# Fitting a minibinder to a DUF4296 domain-containing protein

How can a binder cover exposed hydrophobic side chains while satisfying the charges, amides and backbone groups beside them? That is the problem at this site on a DUF4296 domain-containing protein from Flavobacteriaceae.

Target sequence: MKLSALSLLIIFSVQFKIFGQIDIKSESEILAGIEWLSTNPVEQADKEFVSKSADYITYQFVKYPNFPVNFSALKEFMDTDRKYKYYDEINIVFTSNQLANKIRTENKYDLKDSSIKSMNKVLEYYKLLIEKEPDQRNNVLDKYSKMDKKELEKQIKKMLKK

Starting minibinder, 89 residues long: DEEEELLDLLKFAEYMEEIFEKVLELVEIILESDEDDEAAEEEYKEVLKEIAEIILEAKEKLSPKSFRRLVNFFLFYKEKVYELKKKKQ

Every structure and effect described here is computed rather than measured. Each design mutates the best binder so far, called the reference, and is compared with it.

## R68D and Y82W

Problem: What follows from putting R68D and Y82W into helix 3?

Solution: Computed binding goes down, so the start remains the reference. Binder R68 forms a salt bridge with target E89 and a hydrogen bond to the backbone of target Q44. Aspartate loses both and sets its negative charge near E89. Repulsion is a plausible cause, although the tryptophan, which touches target N66 as well as P68, may contribute.

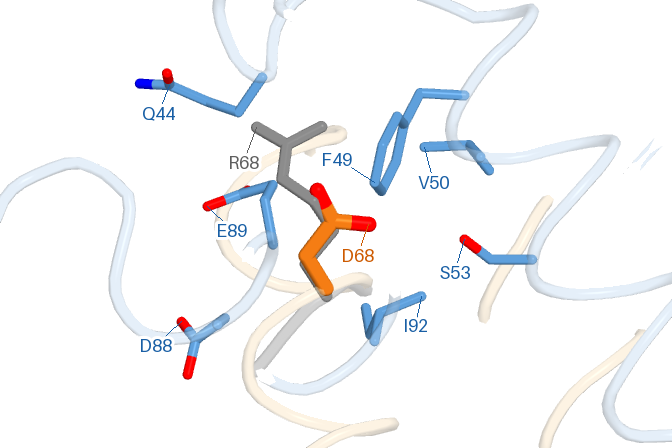
R68D, with the old side chain gray, the new one orange, and target residues including Q44, F49, E89 and I92 blue. Throughout, dashed lines are the polar contacts of just the one model drawn; the text follows the consensus of the predictions, so the two can differ.

## Y44R, K45G and E53D

Problem: How does helix 2 take Y44R, K45G and E53D?

Solution: The trio is predicted to weaken binding and is dropped. Binder position 44 loses its marginal contacts, while 45 and 53 now only graze target P65 and I22, respectively. Lost packing may matter, as may glycine's tendency to destabilize helices.

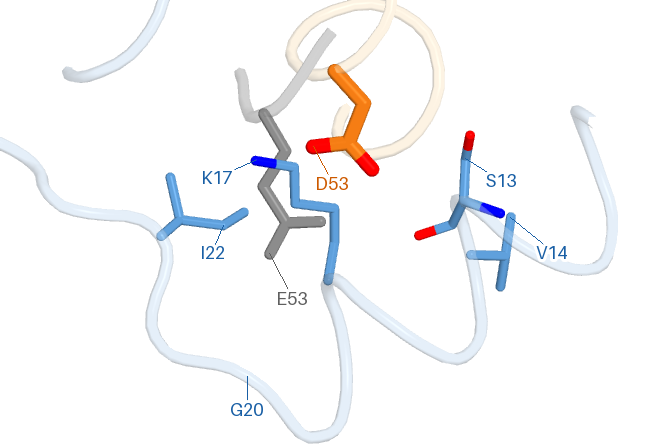
E53D with target K17, G20 and I22.

## E41N, L48M and R68A

Problem: What about E41N and L48M in helix 2, with R68A in helix 3?

Solution: Computed binding goes up, and this becomes the reference. Methionine keeps leucine's contact with target P65 and adds F61. Meanwhile, asparagine gives up a hydrogen bond to target N66, and alanine the salt bridge to target E89. Flexible methionine against an aromatic ring may outweigh these losses, but no mutation is tested alone.

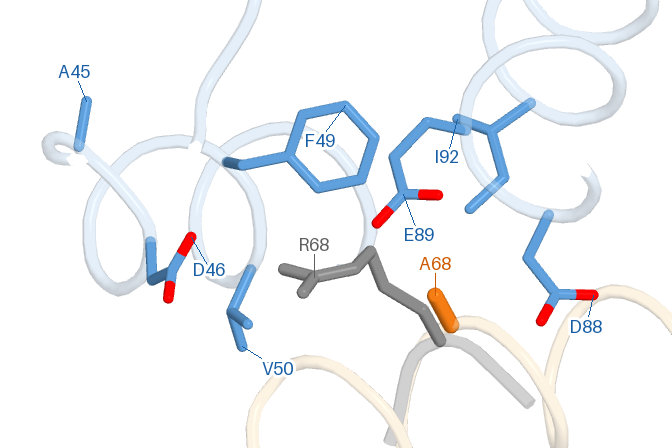
R68A with target F49, D88, E89 and I92.

## K59R

Problem: Does K59R, in helix 2, make a difference?

Solution: It is predicted to weaken binding, so lysine stays. Both side chains are positive and lie against target V50 and A54, so the contacts leave this unexplained.

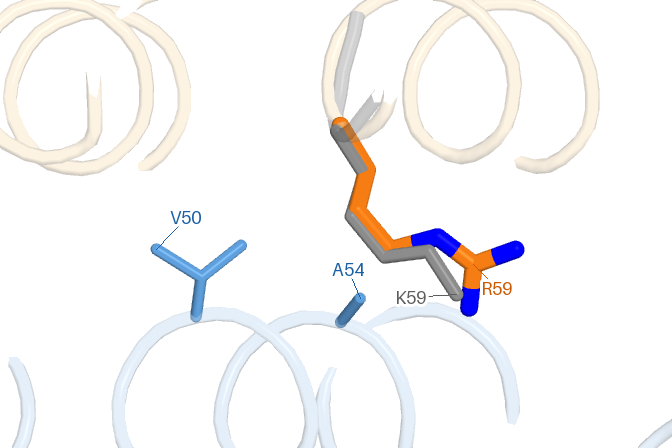
K59R with target V50 and A54.

## I55M, P64I and N72L

Problem: Where does I55M in helix 2 lead, joined by P64I and N72L in helix 3?

Solution: Computed binding goes down, and the reference stands. Methionine shifts from target T58 to I57 and F61, and isoleucine spreads onto target Q44, A45 and F49. Leucine, however, cannot make asparagine's hydrogen bonds to target D88. Covering a polar patch without satisfying it may cost more than the added packing returns.

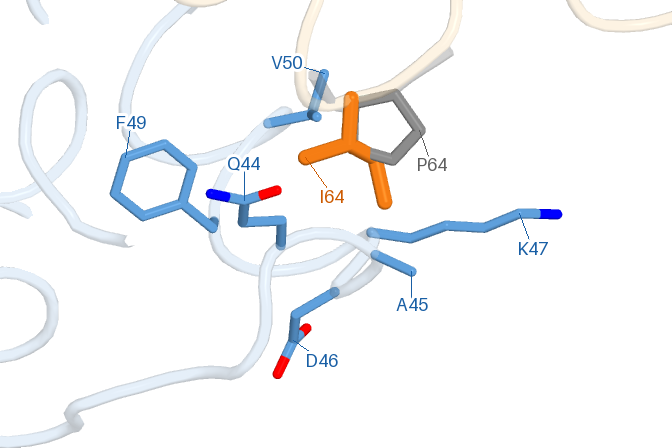
P64I with target Q44, A45, D46, F49 and V50.

## A52L

Problem: What does A52L do in helix 2?

Solution: The mutation is predicted to weaken binding and is left behind. Leucine keeps alanine's contacts with target T58 and F61 and reaches F19 and I22. Yet binder M48 leaves target P65, binder L56 leaves target T58, and binder K85 loses its hydrogen bond to target N66. The extra bulk may displace the binder.

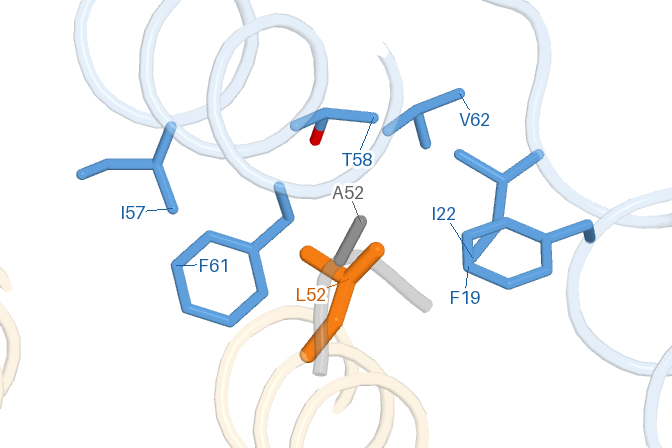
A52L with target F19, I22, T58 and F61.

## K59I, V71N and F76W

Problem: How does K59I in helix 2 fare with V71N and F76W in helix 3?

Solution: Computed binding goes down sharply, and none is kept. In the reference, binder K59 rests on target V50 and A54, binder V71 grazes target I57 and I92, and binder F76 brushes target F71. The new complex cannot be modelled reliably, so blaming a polar asparagine in hydrophobic surroundings is only a guess.

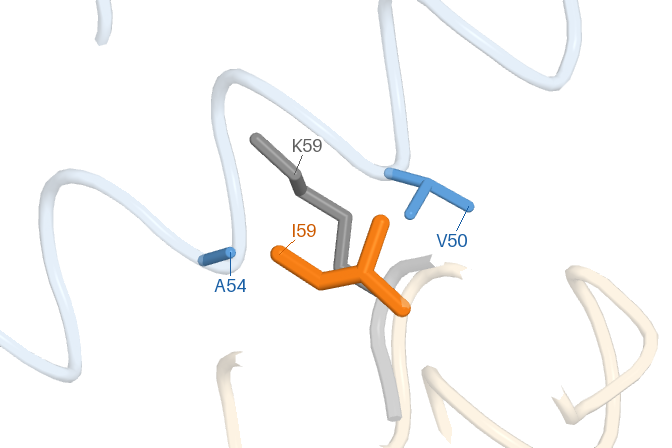
K59I with target V50 and A54.

## K11R

Problem: What should we expect from K11R in helix 1?

Solution: Computed binding is essentially unchanged, and the reference stays. Neither side chain holds a lasting contact with the target, which probably explains the indifference.

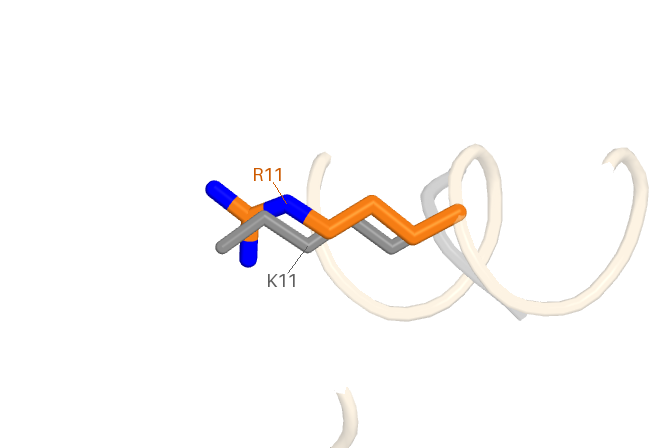
K11R, with no target residue near enough to draw.

## E79V

Problem: What happens when helix 3 receives E79V?

Solution: Computed binding goes down, so glutamate remains. Valine still touches target V69 and F71 but loses the hydrogen bond to the F71 backbone. This suggests that the loop needs a polar partner as well as cover.

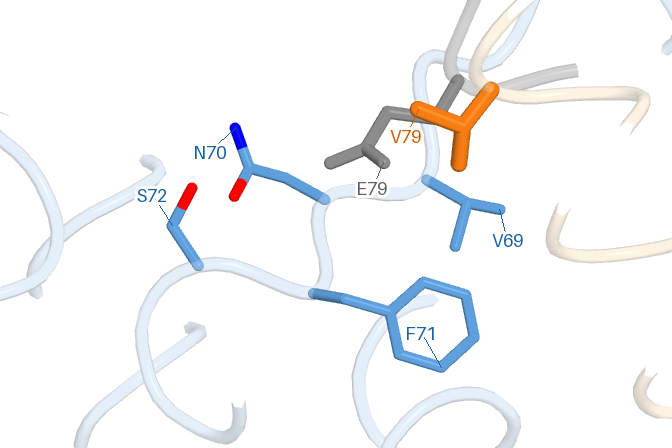
E79V with target V69, N70, F71 and S72.

## R69K

Problem: Does R69K in helix 3 shift the balance?

Solution: Predicted binding holds about level, and arginine is retained. Lysine turns a glancing contact with target D88 into a salt bridge, perhaps worth little because water competes for both charges.

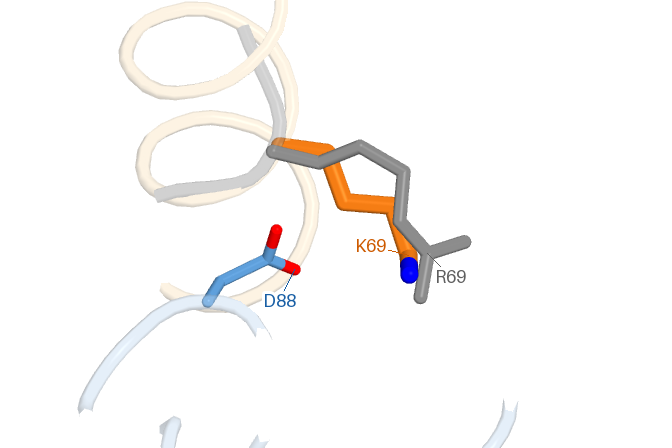
R69K with target D88.

## E53Q and F76Q

Problem: What comes of two glutamines, E53Q in helix 2 and F76Q in helix 3?

Solution: The pair is predicted to strengthen binding and enters the reference. The old side chains only skim the target, whereas binder Q53 settles against target I22 and binder Q76 against target F71 and M78. Binder N72 also regains a hydrogen bond to target N91, and binder I55 returns to target F61. Long, neutral side chains may suit these spots, though their separate contributions are unknown.

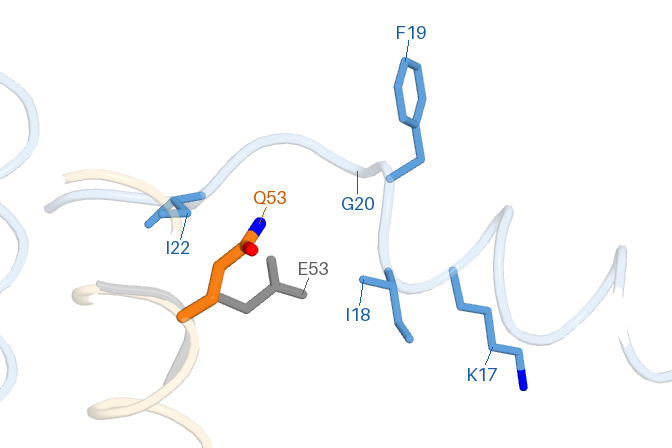
E53Q with target K17, I18, F19 and I22.

## I51E, L56I and N72E

Problem: How do I51E and L56I in helix 2 combine with N72E in helix 3?

Solution: They are predicted to weaken binding greatly and are discarded. In the reference, binder I51 and L56 cover target F61 and T58, respectively, and binder N72 hydrogen-bonds to target D88 and N91. No trustworthy arrangement emerges for the mutant. Negative charge beside either the aromatic ring or the aspartate could be responsible.

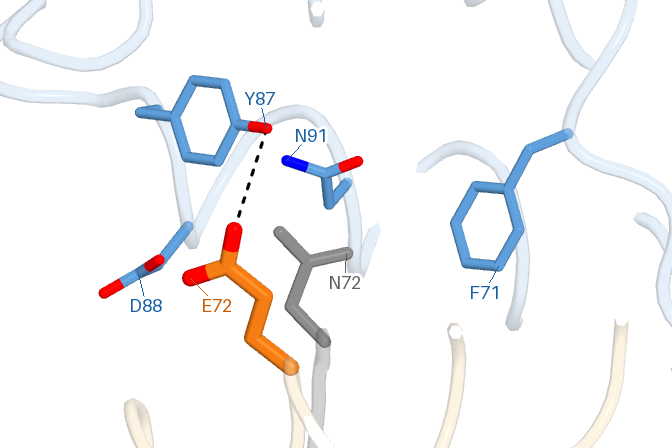
N72E with target F71, Y87, D88 and N91.

## A52R and F67A

Problem: What is the effect of A52R in helix 2 with F67A in helix 3?

Solution: Computed binding goes down steeply, and the reference holds. The binder's placement becomes uncertain, so we reason from the old contacts. Arginine may crowd target T58 and F61, where alanine fits, while F67A removes the ring covering target V50 and A54.

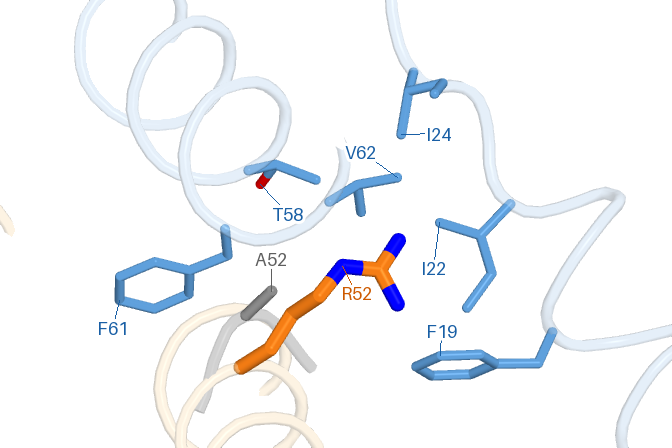
A52R with target F19, I22, T58 and F61.

## Y82D

Problem: How does Y82D in helix 3 compare?

Solution: Computed binding goes up, making this the reference. Aspartate preserves tyrosine's contact with target P68 and adds a hydrogen bond to the backbone of target V69, a residue that binder K78 now touches too. The gain belongs to this mutation, plausibly because a short carboxylate pairs well with a backbone NH.

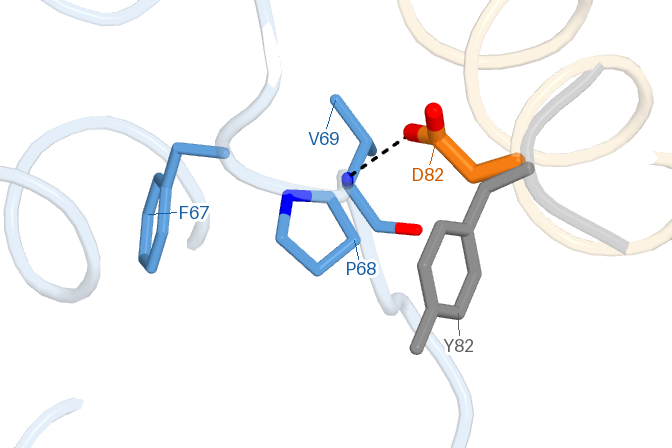
Y82D with target F67, P68 and V69.

## R69H

Problem: What does R69H bring to helix 3?

Solution: Computed binding hardly moves, so arginine stays. In this reference it forms a salt bridge with target D88. Histidine offers a hydrogen bond instead, apparently a comparable exchange.

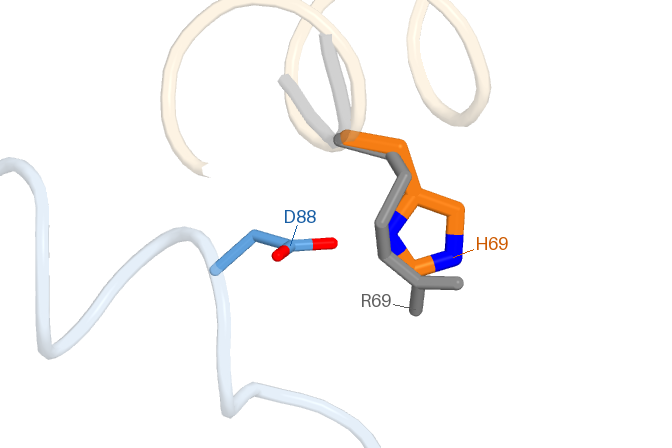
R69H with target D88.

## E25Q

Problem: What if E25Q removes a charge from helix 1?

Solution: Predicted binding stays about the same, and the mutation is not adopted. This fits a position where neither residue steadily engages the target.

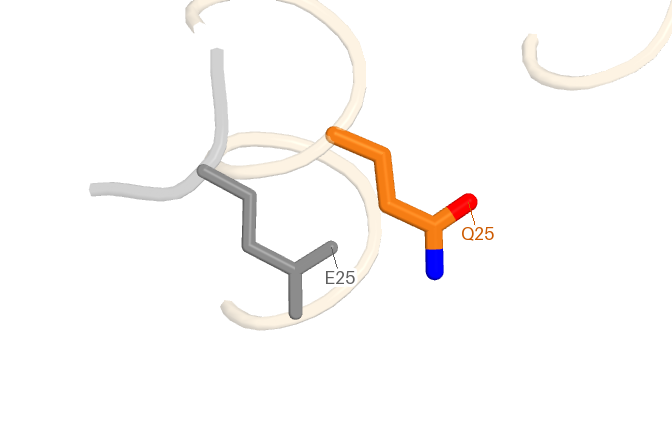
E25Q, with no target residue within drawing range.

## What the target asks of a binder

The best design carries E41N, L48M, E53Q, R68A, F76Q and Y82D. Its interface is confidently modelled, and its computed binding is far stronger than that of the start.

Final sequence: DEEEELLDLLKFAEYMEEIFEKVLELVEIILESDEDDEAANEEYKEVMKEIAQIILEAKEKLSPKSFARLVNFFLQYKEKVDELKKKKQ

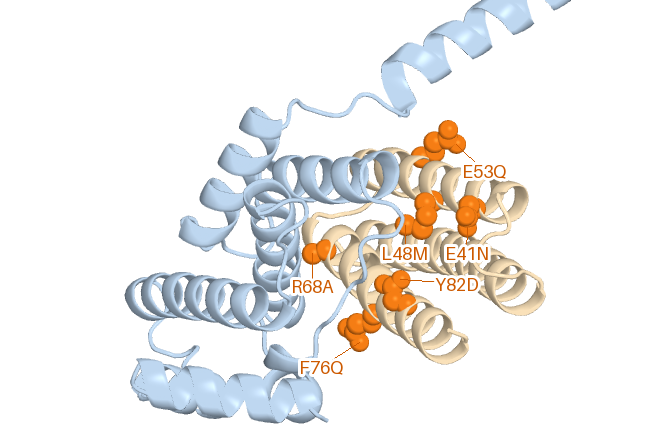
The final complex, with the target pale blue, the binder pale orange and side chains that differ from the start as orange spheres.

The predictions favor a hydrophobic face built from helices 2 and 3. Binder M48, I51, A52, I55 and F74 surround target F61. Binder F67 covers target V50 and A54, and binder V71 and L75 meet target I57. Position 52 does best kept small, and 59 as lysine.

Around that face, they favor hydrogen-bonding side chains: binder N72 for target D88 and N91, and binder E79 and D82 for the backbone of target F71 and V69. Glutamines at binder positions 53 and 76 are favored as a pair, and M48 and A68 only within their group. Binder position 69 tolerates arginine, lysine or histidine.

They disfavor bulk at binder position 52 and loss of the hydrogen bond at 79. Less certainly, because those mutations come in combinations, they also disfavor acids at 51, 68 or 72 and removal of the ring at 67. Extra contact alone does not ensure stronger predicted binding, so check which existing contacts a new side chain disturbs.